Engineer: The target is the Rieske domain-containing protein from a Marinimicrobia bacterium.

Target sequence: MIKVCHVKDLPEKTAKVIMVHETPVAVFNVGGNIFAWDNRCPHRGASLGDGYITDTTVQCKFHLWEFDIKKECAVANETIQLRSYQLEIIKGMIYLKNL

Starting minibinder: QDVTAGDVAELRAGVVRLAGPRERPAMVALVEDVLGQLPARTPARRRITVRRLRENMPENVERFRAQ

In silico complex, binder last:
Amino acid sequence: MIKVCHVKDLPEKTAKVIMVHETPVAVFNVGGNIFAWDNRCPHRGASLGDGYITDTTVQCKFHLWEFDIKKECAVANETIQLRSYQLEIIKGMIYLKNL
Amino acid sequence: QDVTAGDVAELRAGVVRLAGPRERPAMVALVEDVLGQLPARTPARRRITVRRLRENMPENVERFRAQ
Repeated sequence: MIKVCHVKDLPEKTAKVIMVHETPVAVFNVGGNIFAWDNRCPHRGASLGDGYITDTTVQCKFHLWEFDIKKECAVANETIQLRSYQLEIIKGMIYLKNL
Repeated sequence: QDVTAGDVAELRAGVVRLAGPRERPAMVALVEDVLGQLPARTPARRRITVRRLRENMPENVERFRAQ
């Protein structure tokens, strides 16, 4: 497992980007839901961790595609899916699980 | 509170004003791609998305110019 940060250090509506085997992974906090996506927008690789975050979506900063947090896909085209990573929270510390 | 025809016209005028011949096709493609996504949004989300596209346009022009 790869240590990310303590939940107290990941504020609401923010993301922390860490490297996993040369892949940037964005770890988001939305309403206490902690989730992790490949940081590279599936459209053209823009940083999703730098995007606009709402209660239900992450919007790519440059190309403005919106991604549904619950469905983990583009709002406009559900066949465009985010690569999601499994994580665990142990005593408040966030860990990314294998790969 | 929805995006108007005037808002769309201003986006397209922005491309003409800011983009030179090399980056203009990419800027047109970007604007049209964003506009094509709008029907899947609520009116409020469409307005916000168009505002962000307008605000980010100079930076996007510079990004395409550097390619």

Analyst: Every structure and binding outcome here comes from computation rather than experiment.

Engineer: Is changing the binder with L30I and R52W deleterious to binding?

Analyst: Yes, severely so in the prediction. L30 in helix 2 rests on target H63, while R52 in helix 3 lies against target Y52 and L64 and hydrogen-bonds to Q59. The variant has no reliable docking position, and either change could be responsible.

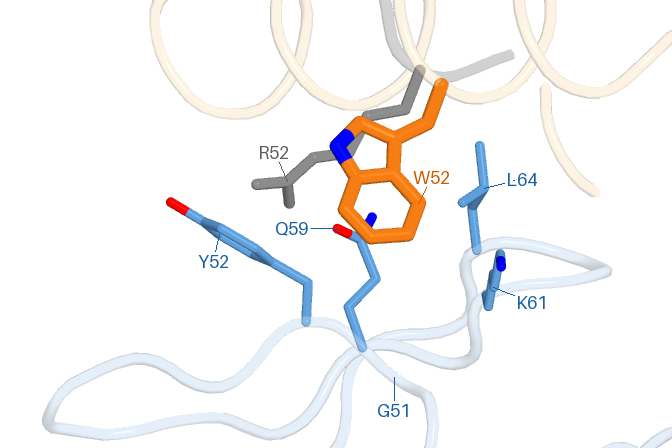
R52W near target Y52, Q59 and L64, with the old side chain gray, the new one orange and target residues blue. Throughout, dashed lines are the polar contacts of just the one model drawn; the text counts only contacts that most of the models share.

Engineer: How does R52Y alone stack up against the starting design?

Analyst: Far behind in predicted binding, again with no dependable placement. Arginine offers a flexible stem for packing and a polar tip for target Q59, a combination a rigid ring probably cannot reproduce.

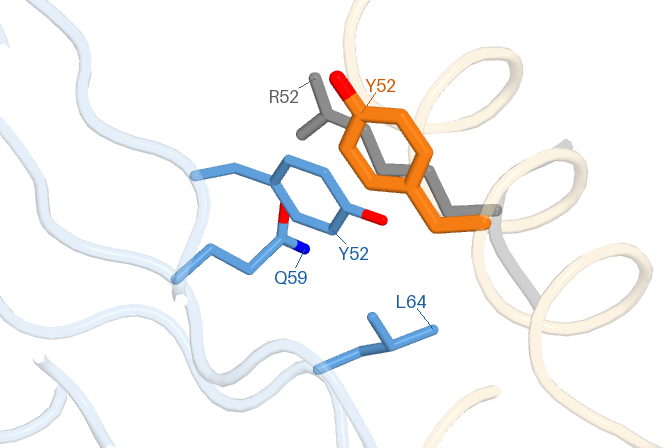
R52Y near target Y52, Q59 and L64.

Engineer: Does T49Y give the target a stronger partner?

Analyst: No, a weaker one is predicted. In helix 3, threonine touches target L64 and hydrogen-bonds to Q59; tyrosine packs against L64 and E66 and bonds to E66 instead. Helix 2 gains contact with target H63 but leaves A76, apparently an unfavorable trade here.

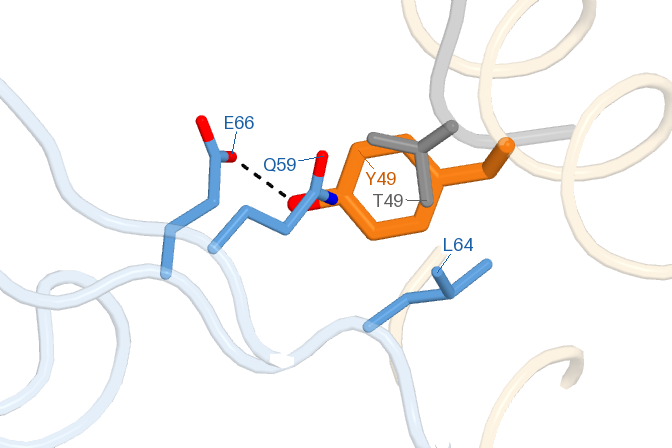
T49Y with target Q59, L64 and E66.

Engineer: What's your verdict on V28E together with T49Y?

Analyst: A large predicted help, making this the current lead. Tyrosine again bonds to target E66, and helix 2 gives up contacts at W65 and A76 for others at F62 and H63. The difference from the previous trial is V28E, yet neither side chain there steadily touches the target, so direct contacts don't explain its effect.

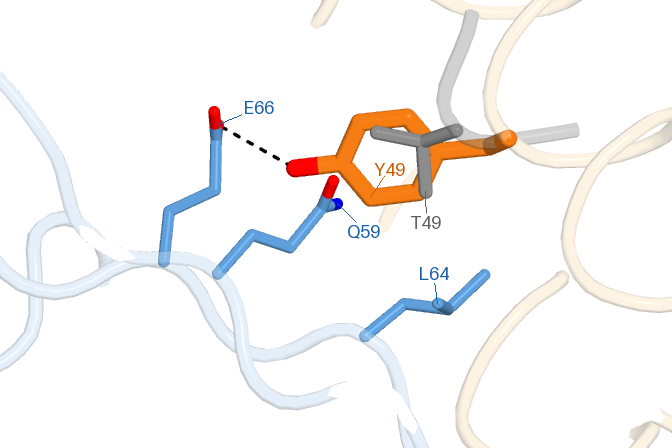
T49Y beside target Q59, L64 and E66.

Engineer: Would adding R41N and N56V outcompete the current lead?

Analyst: No, it is expected to lose badly. Binder loop residue 41 loses its salt bridge to target E66. In helix 3, valine touches target Y52 and K61 but cannot make asparagine's hydrogen bonds to Y52 and the K61 backbone. Either loss could matter, despite new bonds from binder E55 and N60.

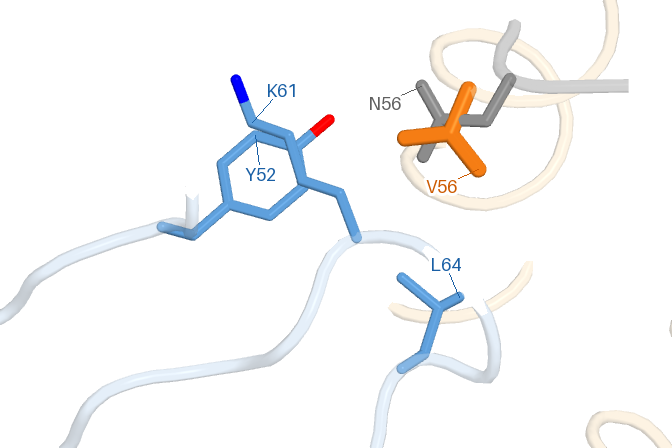
N56V with target Y52, K61 and L64.

Engineer: Is the variant with Y49L and N60Y a stronger binder?

Analyst: No, it is modelled as much weaker, with no trustworthy complex. Leucine cannot hydrogen-bond to target E66, and tyrosine may crowd target F62, where N60 sits. The trial doesn't separate these effects.

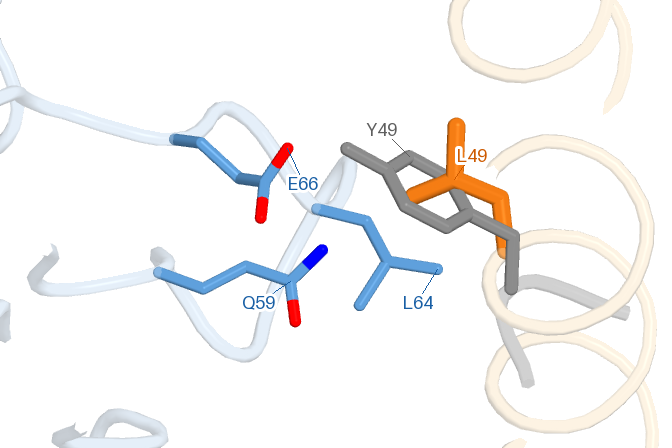
Y49L near target Q59, L64 and E66.

Engineer: Are L30M and R63Y deleterious?

Analyst: Yes, the predicted damage is large, and docking becomes uncertain. Binder L30 lies against target F62 and H63, and binder R63 meets F62 from helix 3. Reshaping either might spoil the fit around that ring.

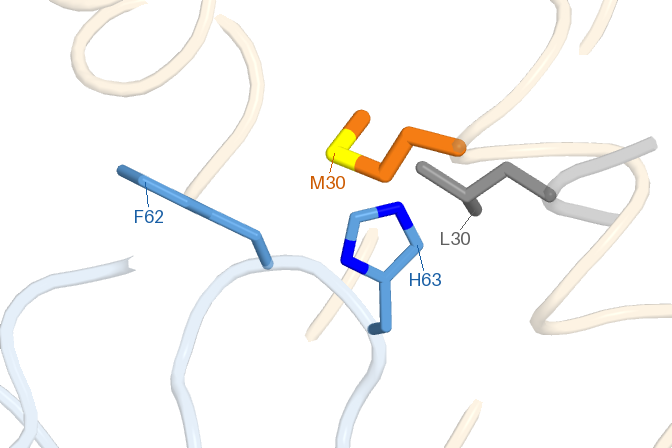
L30M near target F62 and H63.

Engineer: How does R45S with Y49T stack up against the current lead?

Analyst: It is computed to fall far behind. Serine in helix 3 reduces the salt bridge with target E66 to a hydrogen bond, and threonine returns to Q59. Helix 2 trades contacts at target F62 and H63 for W65 and A76. Weakening both links to the acidic E66 plausibly hurts.

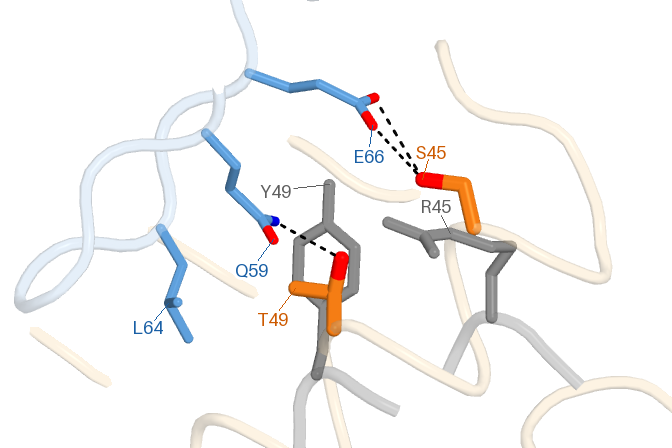
Y49T and R45S with target Q59, L64 and E66.

Engineer: Do D33G and N56Q make a stronger partner?

Analyst: No, a far weaker one in the model, without a credible binding position. Glycine removes the side chain touching target H63 and may loosen helix 2. Glutamine could overshoot N56's partners, target Y52 and K61. Neither explanation is tested alone.

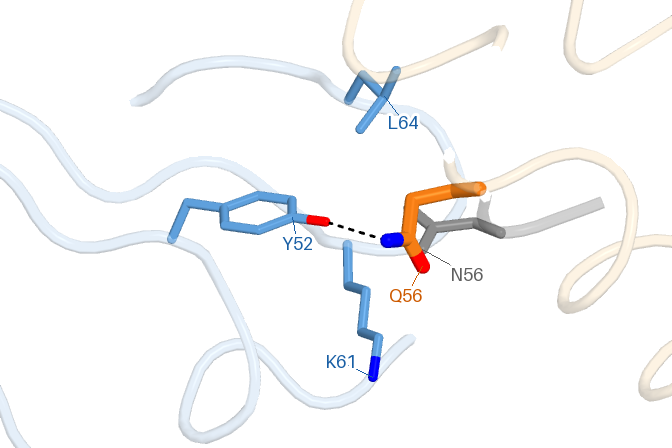
N56Q near target Y52, K61 and L64.

Engineer: Are V34R and R45S a help or a hindrance?

Analyst: A major predicted hindrance, leaving the complex unresolved. V34 in helix 2 nestles against target H63 and L64, where a long charged side chain may not fit. Serine also forfeits the salt bridge to E66, so the cause is ambiguous.

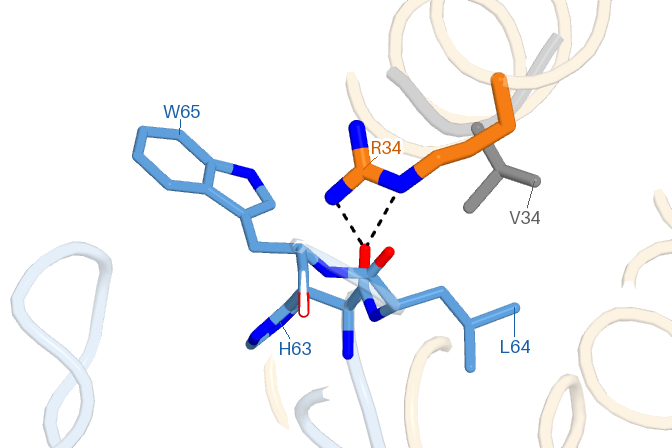
V34R near target H63, L64 and W65.

Engineer: Would R41F with R63L outcompete the current lead?

Analyst: No, it would be expected to lose heavily, and it finds no convincing placement. Binder R41 pairs with target E66, and R63 rests on F62. Hydrophobic replacements remove charge and alter shape at both sites, so neither can be singled out.

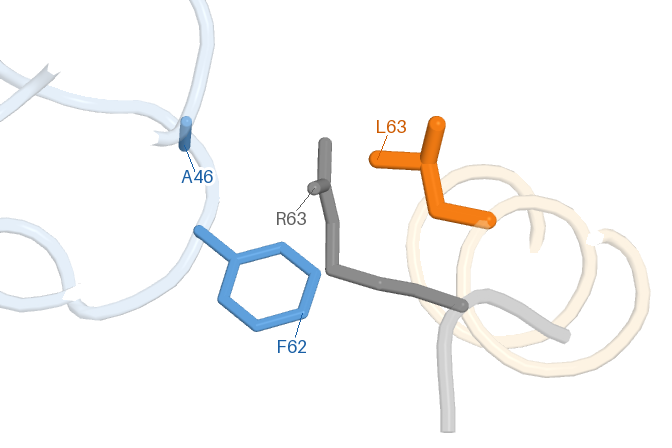
R63L near target A46 and F62.

Engineer: Is Y49F a stronger binder?

Analyst: No, it is predicted to be much weaker. Phenylalanine still packs against target L64 and E66, but lacks the hydroxyl that bonds to E66. With nothing else changed, that hydrogen bond looks important.

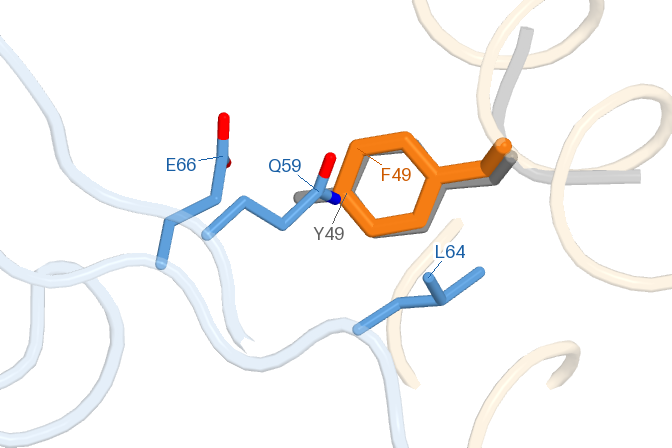
Y49F with target Q59, L64 and E66.

Engineer: Are L53F and N60L deleterious?

Analyst: Yes, strongly in the model, which cannot place the binder reliably. In helix 3, L53 only grazes target L64, and N60 touches F62. The larger ring may not fit, or position 60 may need its polar amide.

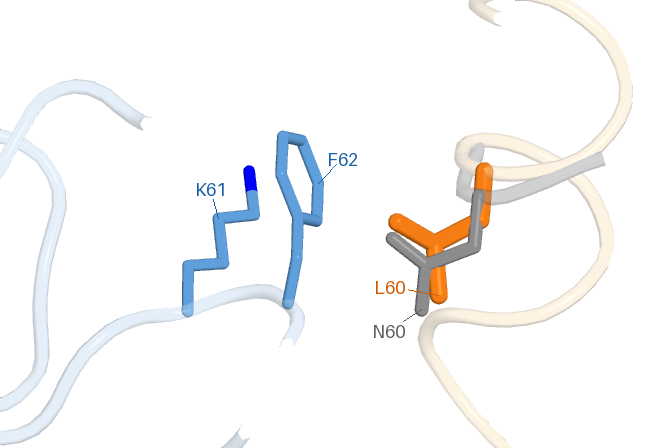
N60L near target K61 and F62.

Engineer: Where does Q37Y with Y49S stand against the current lead?

Analyst: Far behind, by prediction. Q37 in helix 2 bonds to the target's H63 backbone; tyrosine instead reaches W65, A76 and the E66 backbone. Serine 49 bonds to Q59, abandoning L64 and E66. Helix 3 gains contacts elsewhere, but helix 2 loses packing on F62 and H63, which may outweigh them.

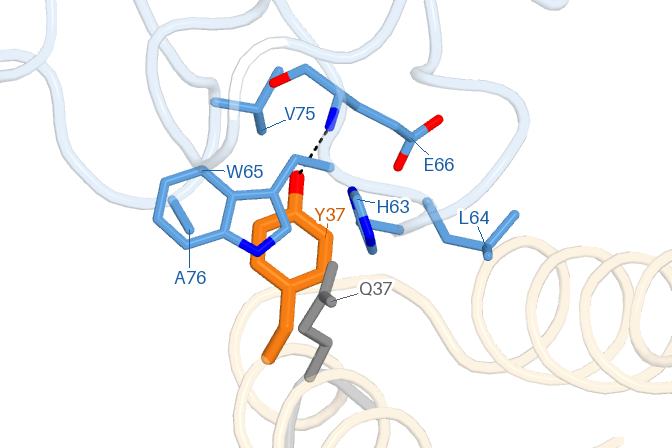
Q37Y with target H63, L64, W65, E66, V75 and A76.

Engineer: Do Y49T and F64I give the target a stronger partner?

Analyst: No, a much weaker predicted one. Binder F64 in helix 3 touches target F62, whereas isoleucine makes no steady contact. Threonine swaps E66 for Q59, and helix 2 again exchanges F62 and H63 for W65 and A76. That recurring shift suggests Y49 helps position the binder, though F64I may contribute.

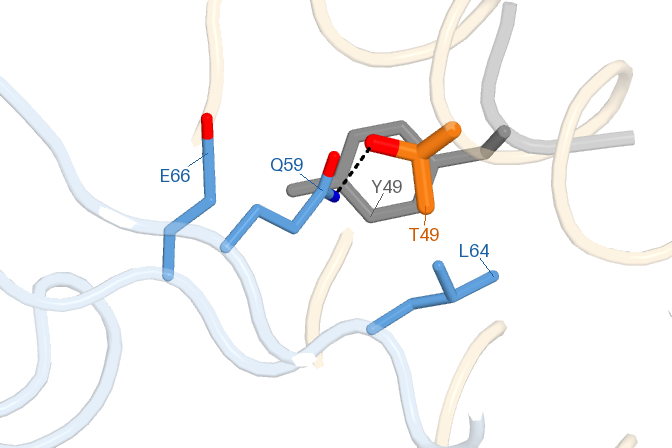
Y49T with target Q59, L64 and E66.

Engineer: And your verdict on F64V?

Analyst: A predicted help, and it becomes the current lead. Valine keeps contact with target F62, and binder N60 gains a hydrogen bond to that residue's backbone. Perhaps the smaller side chain lets helix 3 settle better. Binder R41 loses its salt bridge to E66, so that link seems dispensable here.

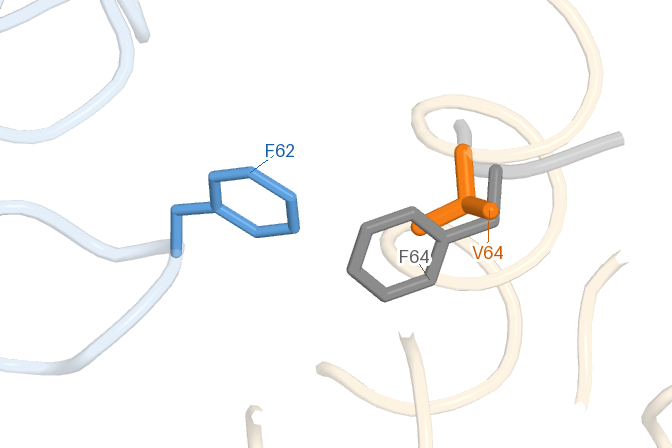
F64V beside target F62.

Engineer: Would adding A26E and E32R outcompete the current lead?

Analyst: Yes, the prediction says it would, so both are kept. Neither helix 2 position had steady target contact. E26 now brushes target R44 and F62, while R32 still has none. Attraction to the positive R44 is plausible, but the contact is faint and neither change is isolated.

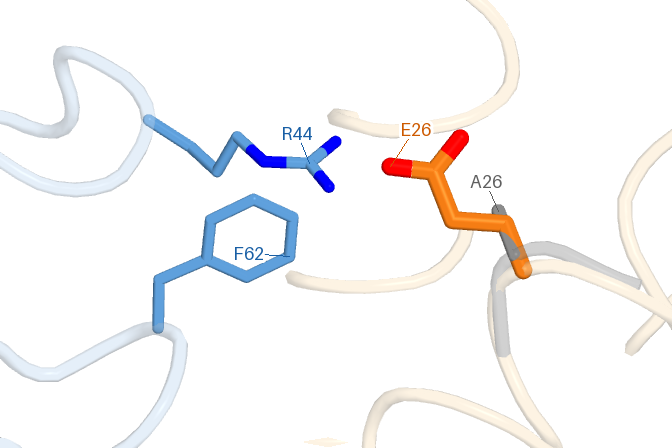
A26E with target R44 and F62.

Engineer: Is R52A a stronger binder?

Analyst: No, it is computed to be far weaker, with no reliable docking. Alanine can supply neither arginine's packing against target Y52 and L64 nor its hydrogen bond to Q59. Since tyrosine also fares poorly, bulk alone seems insufficient.

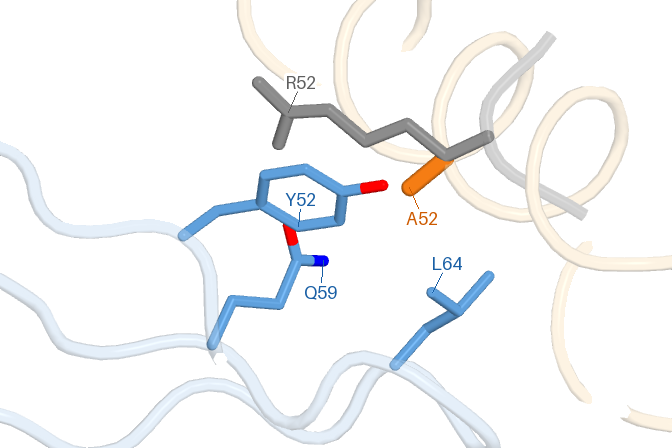
R52A near target Y52, Q59 and L64.

Engineer: Which design is best overall, and what does this target want?

Analyst: The best carries A26E, V28E, E32R, T49Y and F64V. Its interface is confidently modelled, and its predicted binding is far better than the starting design's.

Final sequence: QDVTAGDVAELRAGVVRLAGPRERPEMEALVRDVLGQLPARTPARRRIYVRRLRENMPENVERVRAQ

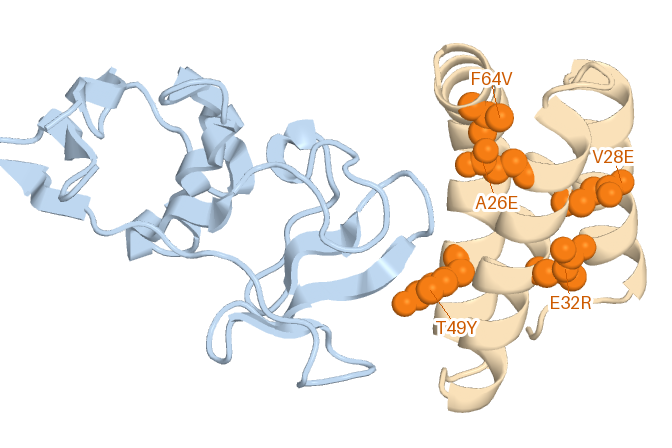
The final complex, with the target pale blue, the binder pale orange and side chains differing from the start as orange spheres.

Analyst: The predictions favor two helices covering target F62, H63 and L64, with polar anchors alongside. The clearest preferences are binder R52, which packs and bonds to target Q59, and tyrosine at 49, whose hydroxyl reaches E66. That tyrosine is favored in the company of E28, which makes no steady contact itself.

Compact hydrophobic side chains at binder 30, 34 and 64 suit the central patch, joined by D33, Q37 and R63. The models also retain a positive charge at binder 45 for target E66, and asparagines at 56 and 60 for the K61 and F62 backbone. Apart from position 64, support for these comes only from contacts and paired changes.

The predictions argue against shortening R52 or making it aromatic, removing Y49's hydroxyl, and trading helix 2's hold on target F62 and H63 for contact with A76.